The starting design was a nanobody (VHH) directed at a STAS/SEC14 domain-containing protein from Oceanospirillum. All structures and outcomes described here were computational predictions, and none came from an assay.

Target sequence: MIEYLDIGVEKAVAYRISGKISQGEMHDVLKTIAGRIDQFGEVYLYQEVESLGGVEFEAMLEKIKFLIRQGISDIHKVVVITDKQWLHRVVELEDKLLPHTKLCSFIMEEKDQAVSFLADDG

Starting nanobody: DVQLVESGGGVVQPGGSLRLSCVASGYTSSVDSYGWYRQAPGKEREKVAHIRKDGVTNYADSAKGRFTISRDESKNTVYLQMNSLRPEDTAAYYCRALRVEDVTFYWGQGTLVTVSS

Structure prediction before any mutation:
Amino acid sequence: MIEYLDIGVEKAVAYRISGKISQGEMHDVLKTIAGRIDQFGEVYLYQEVESLGGVEFEAMLEKIKFLIRQGISDIHKVVVITDKQWLHRVVELEDKLLPHTKLCSFIMEEKDQAVSFLADDG
Amino acid sequence: DVQLVESGGGVVQPGGSLRLSCVASGYTSSVDSYGWYRQAPGKEREKVAHIRKDGVTNYADSAKGRFTISRDESKNTVYLQMNSLRPEDTAAYYCRALRVEDVTFYWGQGTLVTVSS
């Protein structure tokens, strides 16, 4: 399930993932990202990962990585908020592989720091 | 589909001007916005300027006040007017088209701009 969030950062697409992601939900997130790129010429991503179900998260991650490569510099910052240790390691590795996108991860208690990271050089 | 062909690059002295052109062809009525991007040697590709179908523009800080993006809809052409050029503007310049509905990006092959004395 995807729930959209308002974090007070206009360029951001912010959402919470809990359980399974439908194909329709995935398309809607990607279209929302493209809409921000259309509106502002760039976009930030804020993702709270509470829980995961099924295999659709990996498919969504690959589609976001594809968009980053297609829209080089358009997806400028990406934050992931999660208590899942393996996901922190994934973000750390991907940050090294995507040199023009700033990727950072935070624990659930650090949401305010995640928002500040996105707003910092606005 | 959409095809983009850039032109107008070349060698220019610091303080000079160039006008880049991007001719769009194919199913261009479906394009929502165009952008100019650049990639300097050894650096990452970065946004320079962006223009929506409705004419609203956006610029990177490095381009503000010096570069102007515009569109001639009758010619399916997007322009980048570059003034007060600096050596730091030396890069390959790329045109990009975006269709939001199906999240599709189109890129041109690029045109080289060299600013040197």

Residues are numbered sequentially along each chain, not by an antibody scheme, and all mutations were in the nanobody. Its CDR3 lay across two helical stretches of the target, with L98, V100, V103 and F105 covering a surface that included target L30, A34, I37 and L67. Binder R96 and E101 formed salt bridges with target D74 and K31, respectively. S33 in CDR1 and H50 and R52 in CDR2 gathered around target D38, while framework residues Y37, E44, R45 and K47 met the loops around target I72, D74 and H100. Each variant was compared with the parent sequence, meaning the best design up to that point.

S33L/R96K/E101L, computed against the starting design, was strongly negative for binding. The variant could not be placed on the target with confidence, so its contacts were unknown. In the parent, S33 had hydrogen-bonded to target D38, and R96 and E101 had made the salt bridges. Leucine can form neither kind of interaction, and lysine keeps arginine's charge but has less reach. Any of these changes might have been responsible.

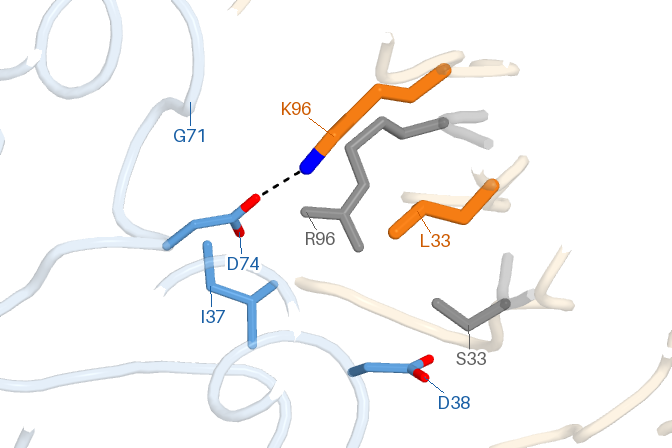
R96K and S33L near target D74 and D38, with old side chains in gray, new ones in orange and target residues in blue. These views use one predicted model apiece and draw its polar contacts as dashes; the text counts only contacts that most of the models share.

The predicted effect of H50W/F105L on binding was about neutral, and the parent was kept. In CDR2, H50 had hydrogen-bonded to the backbone of target D38, whereas the tryptophan rested against target F40 and G41 without that bond. In CDR3, L105 preserved the phenylalanine's contacts with target L67 and Q70. Binder K47 also gained a salt bridge to target D74, so gains and losses may have cancelled.

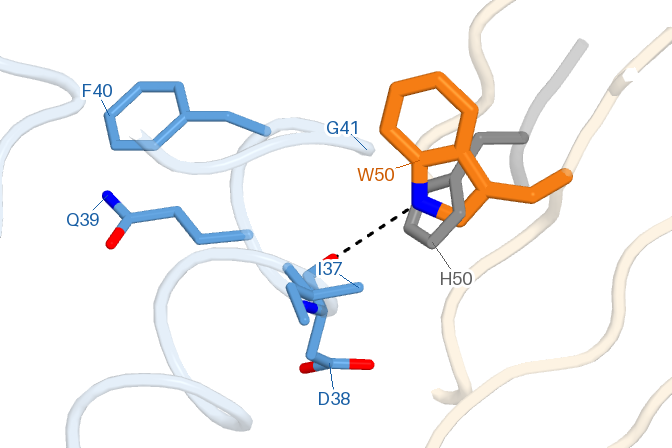
H50W beside the target stretch from I37 to G41.

The modelled outcome of N58M was a gain in binding to the target. This CDR2 asparagine had only grazed target F40, but methionine settled against both F40 and Q39. A longer, flexible, nonpolar side chain plausibly suited the aromatic ring better than a short amide did. N58M was carried forward into the parent sequence.

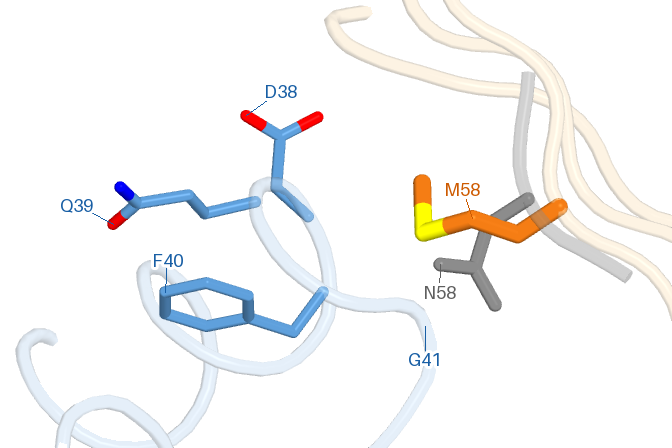
N58M next to target Q39 and F40.

The expectation for M58W/R96H/F105V was that it would greatly weaken binding. W58 exchanged the methionine's packing for a hydrogen bond to the backbone of target F40 and contact with G41. H96, shorter than arginine and mostly uncharged, lost the salt bridge to target D74, and V105 no longer reached target L67. Binder Y37 and H50 lost contacts too. The two CDR3 losses offered a likely explanation, although the tryptophan could not be judged separately.

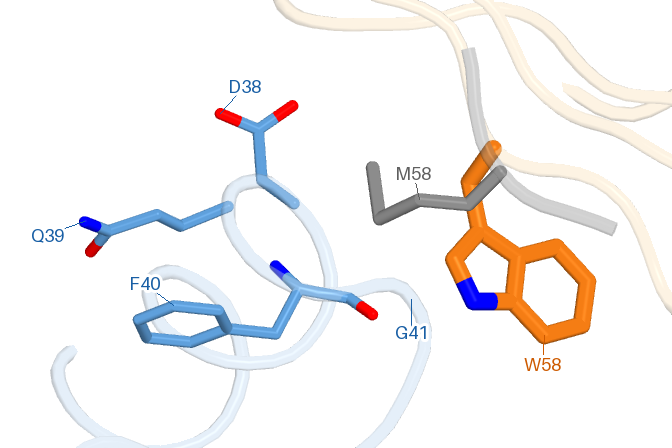
M58W alongside target residues D38 to G41.

Introducing L98R was predicted to lower binding sharply, and no reliable pose emerged. L98, in CDR3, had nestled against target I37 and D38. Arginine might seem a natural partner for that aspartate, but it probably put a long, charged group where a compact nonpolar one had fitted against the isoleucine.

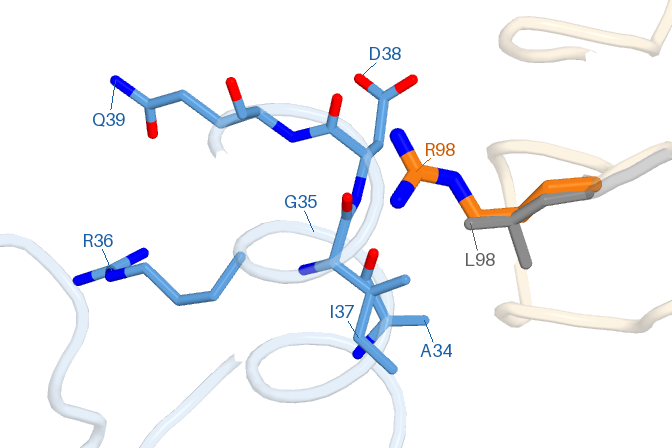
L98R, laid onto the earlier design's pose, with target residues A34 to Q39.

If L98F were made, the modelling indicated, binding would be severely compromised. The placement of this variant was also uncertain. Phenylalanine preserved the nonpolar character of leucine, so hydrophobicity alone was evidently not enough. Together with the arginine result, this suggested that the space beside target I37 and D38 had little room for a larger side chain.

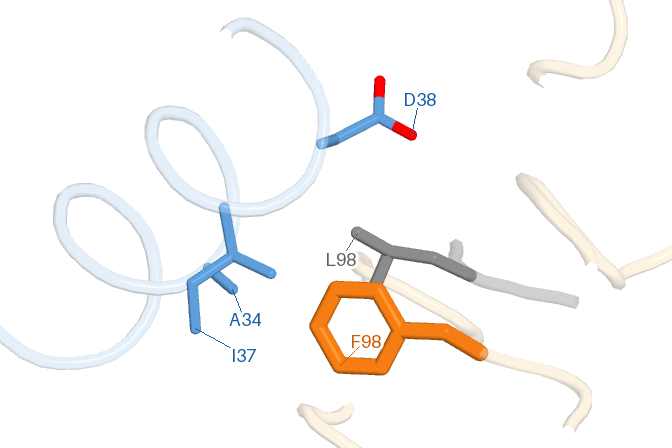
L98F near target A34, I37 and D38.

For R52H/M58T/V103F, the computed comparison with the parent was heavily negative for binding. H52 hydrogen-bonded to target D38 but lacked the salt bridge that arginine made in this parent, and T58 hardly reached target F40. F103 gave up target A34 for H27 while staying on L30 and K31. Binder D32 also came close to target D38, bringing like charges together, and Y37, K47 and H50 lost contacts. The cost could not be assigned to any one mutation.

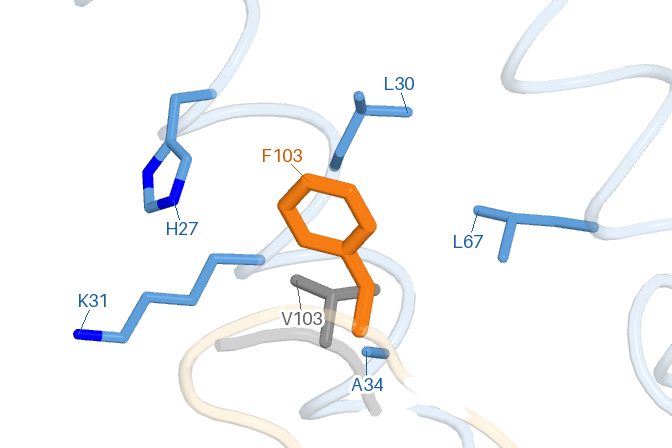
V103F among target H27, L30, K31, A34 and L67.

The effect of R52H/F105V on predicted binding was strongly negative, with no dependable model of the complex. R52 had paired with target D38 and lain against Q39, while F105 had covered target L67. Both replacements were shorter, and histidine also gave up most of the positive charge. Each had appeared earlier in a variant that fared badly, but neither was tested alone.

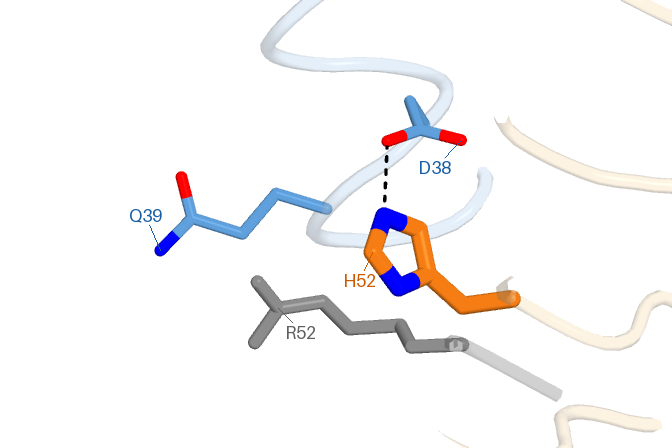
R52H beside target D38 and Q39.

The outcome of V31I/V100I/V103I was a predicted loss of binding. Binder position 31, in CDR1, made no consistent contact with either side chain. I100 added target K31 to the valine's contacts, and I103 exchanged target A34 for L67. Meanwhile, binder H50 and R52 lost some of their hold on target I37 to Q39. The extra bulk in CDR3 may have shifted the nanobody at the expense of CDR2.

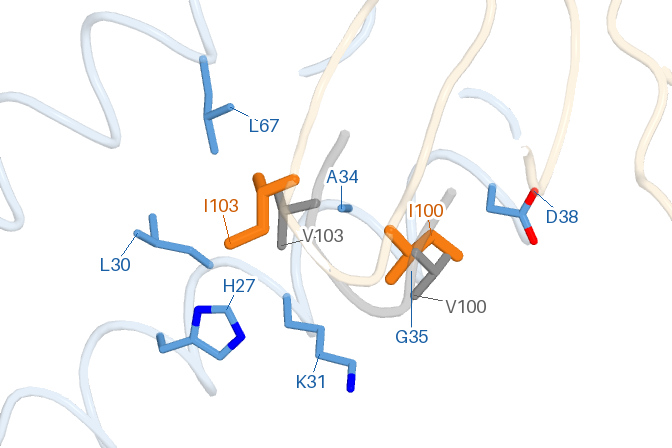
V103I and V100I along target L30, K31, A34, G35 and D38.

L98E/V100L was expected to weaken binding greatly, and the variant had no well-defined position on the target. Glutamate put a negative charge where leucine had touched target I37 and the acidic D38, which was probably unfavorable on both counts. The leucine at 100 was also larger than the valine that had lain on target A34, G35 and D38, and it may have added to the loss.

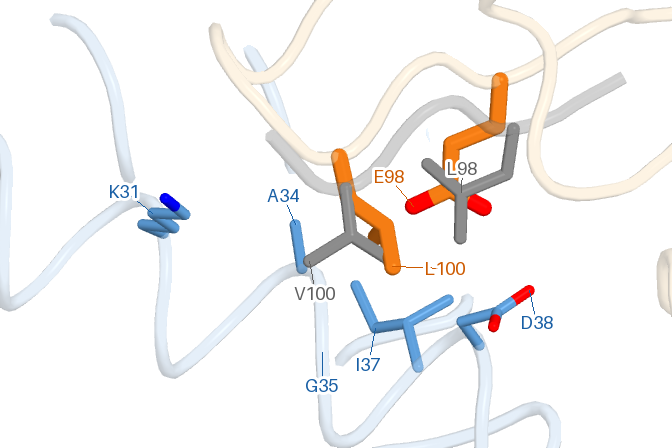
V100L and L98E near target A34, G35, I37 and D38.

Introducing D32N/V103P raised predicted binding to the target. N32, in CDR1, remained at the fringe of target D38, but no longer presented a like charge to it. P103 kept target L30 and A34 and traded K31 for L67, giving it a wholly nonpolar set of partners, and proline may also have stiffened CDR3. Binder F105 gained contact with target G71, and R52 exchanged its salt bridge for a hydrogen bond to the backbone of target Q39. Binder K47 lost its bond to target S73, and M58 its contact with Q39. The two mutations were carried forward together, their separate contributions unknown.

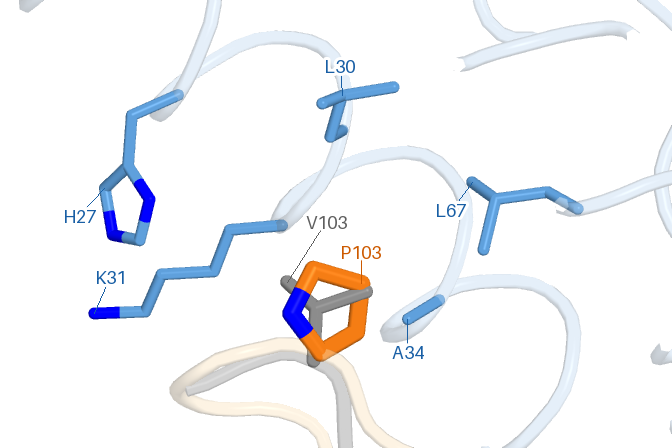
V103P with target L30, A34 and L67, along with H27 and K31.

With T57A/V100L in place, modelled binding was compromised. Position 57, in CDR2, made no lasting contact before or after. L100 still touched target A34 and D38 but left G35, and the neighboring binder E101 lost both its salt bridge to target K31 and its hydrogen bond to target H27. The larger side chain may have displaced this part of CDR3.

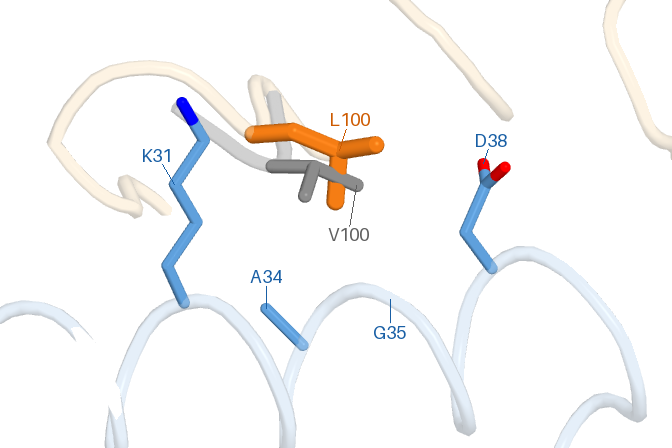
V100L facing target K31, A34, G35 and D38.

V100L alone, computed against the same parent, was strongly negative for binding. This time leucine retained the valine's contacts with target A34, G35 and D38, yet binder E101 again lost its salt bridge, and H50 came away from target D38. Alanine and glycine make a shallow patch on a helix, and leucine probably could not lie there without disturbing its neighbors. The contacts did not explain why the loss was smaller when T57A was also present.

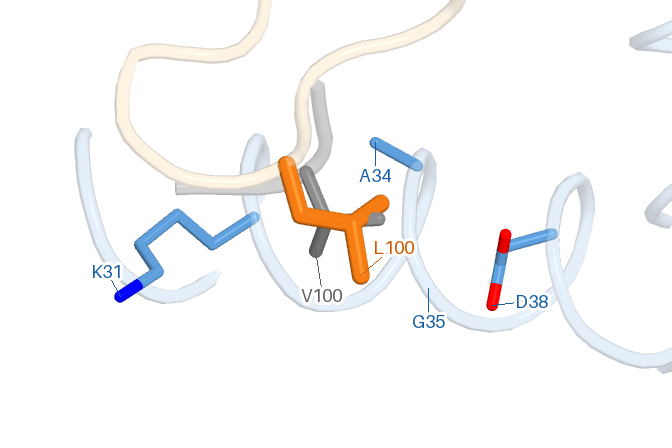
V100L by the target helix bearing K31, A34, G35 and D38.

The modelled effect of S33N/D102L/F105Y on binding was positive. N33 preserved the hydrogen bond to target D38, and position 102 in CDR3 still only brushed target H27. Y105 kept the ring's contacts with target L67, Q70 and G71 and added a hydrogen bond to D74, an attractive though unisolated explanation for the gain. Binder R52 regained its salt bridge to target D38 and bonded to that residue's backbone, while H50 withdrew from it and Y37 lost contact with target D74. All three mutations joined the parent sequence.

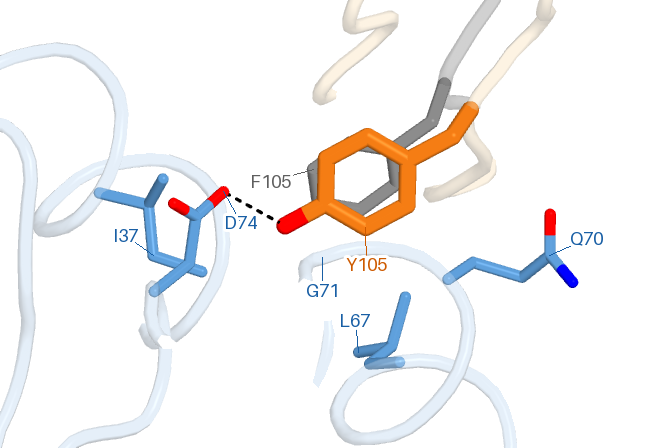
F105Y among target L67, Q70, G71 and D74.

The computed outcome of V100Y was a large loss of binding. Valine had rested on target A34 and G35, whereas tyrosine touched A34 and D38. Binder R52 lost its backbone bond to target D38, L98 lost contact with the same residue, and Y37 left target I72. As with leucine, the side chain appeared too large for this shallow site.

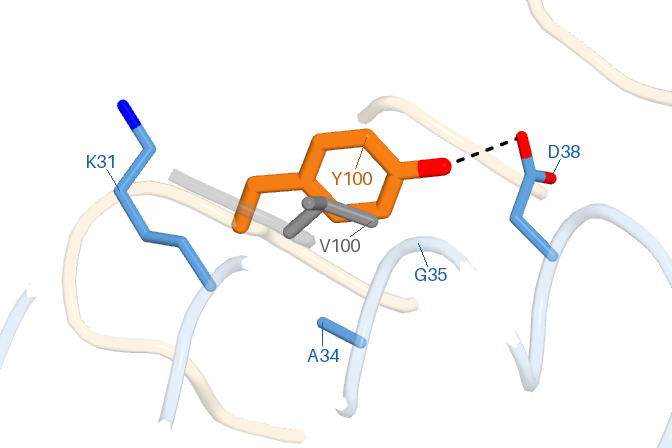
V100Y near target A34, G35 and D38.

The prediction for P103V/Y105F, which restored two starting residues, was weaker binding. V103 touched target K31 in place of A34. F105 kept the ring contacts but, lacking a hydroxyl, could not bond to target D74. Binder Y37 moved from target I72 to D74, and V100 gained contact with target D38. The result supported proline and tyrosine as a pair without showing which mattered more.

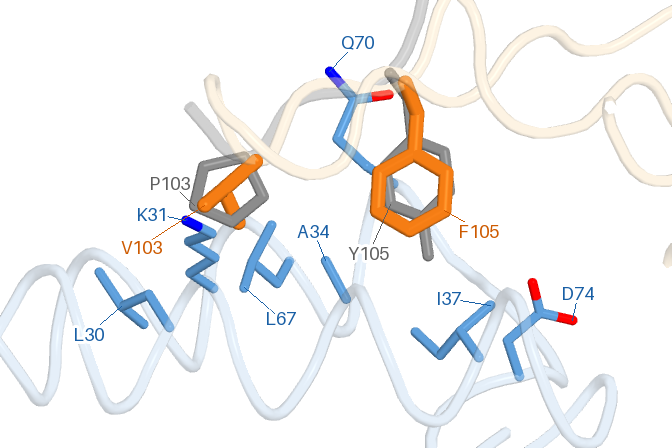
Y105F and P103V with target L30, K31, A34, L67, Q70 and D74.

Introducing N32G/P103I/T104A lowered expected binding by a wide margin. G32 stayed peripheral to target D38, and A104, in CDR3, lost the threonine's faint contact with target F66. I103 exchanged target A34 for K31. CDR2 picked up contacts with target Q39 and G41, but R52 lost its salt bridge, and L98 and V100 slipped off target D38 and G35, respectively. Adding glycine and removing proline may have loosened both loops.

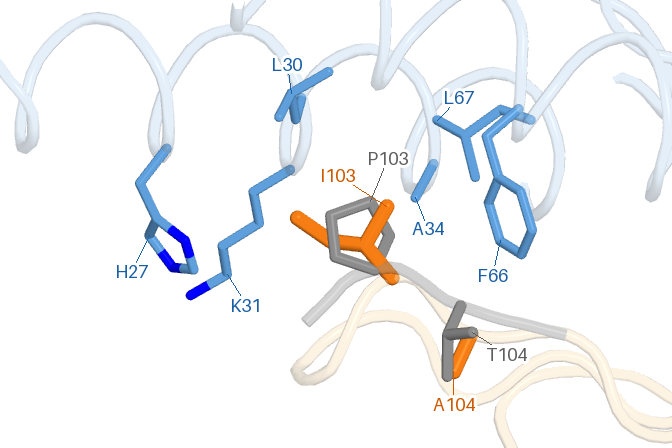
P103I and T104A near target L30, K31, A34, F66 and L67.

The best design overall was the one produced by S33N/D102L/F105Y, which carried D32N/S33N/N58M/D102L/V103P/F105Y relative to the start. It was predicted to bind far better than the starting nanobody, with a confidently modelled interface.

Final nanobody: DVQLVESGGGVVQPGGSLRLSCVASGYTSSVNNYGWYRQAPGKEREKVAHIRKDGVTMYADSAKGRFTISRDESKNTVYLQMNSLRPEDTAAYYCRALRVELPTYYWGQGTLVTVSS

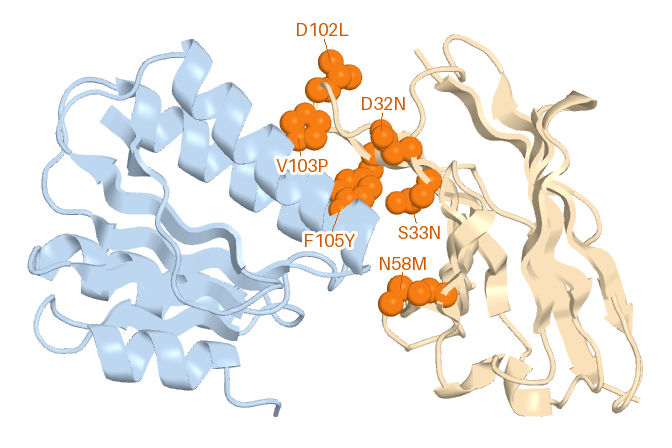
The whole final complex, with the target in pale blue, the binder in pale orange and side chains that differ from the start as orange spheres.

The predictions favored a binder that laid compact, nonpolar CDR3 side chains on the target's helices: L98 against target I37 and D38, V100 on target A34 and G35, and P103 among target L30, A34 and L67. Around these, they favored hydrogen-bond donors and positive charges for the target's aspartates, with binder N33 and R52 at D38 and binder R96 and Y105 at D74. The ring of Y105 also covered target L67, Q70 and G71. A flexible nonpolar methionine at binder position 58 suited target F40, and framework Y37, E44, R45 and W107 completed the interface at target Q70, I72 and H100.

The clearest things to avoid, according to the predictions, were extra bulk at binder positions 98 and 100 and charge at 98. Replacing R52 or R96, enlarging the side chain at 103, shrinking 105 to valine and leaving an acidic residue near target D38 also looked unfavorable, although that evidence came only from combined mutations.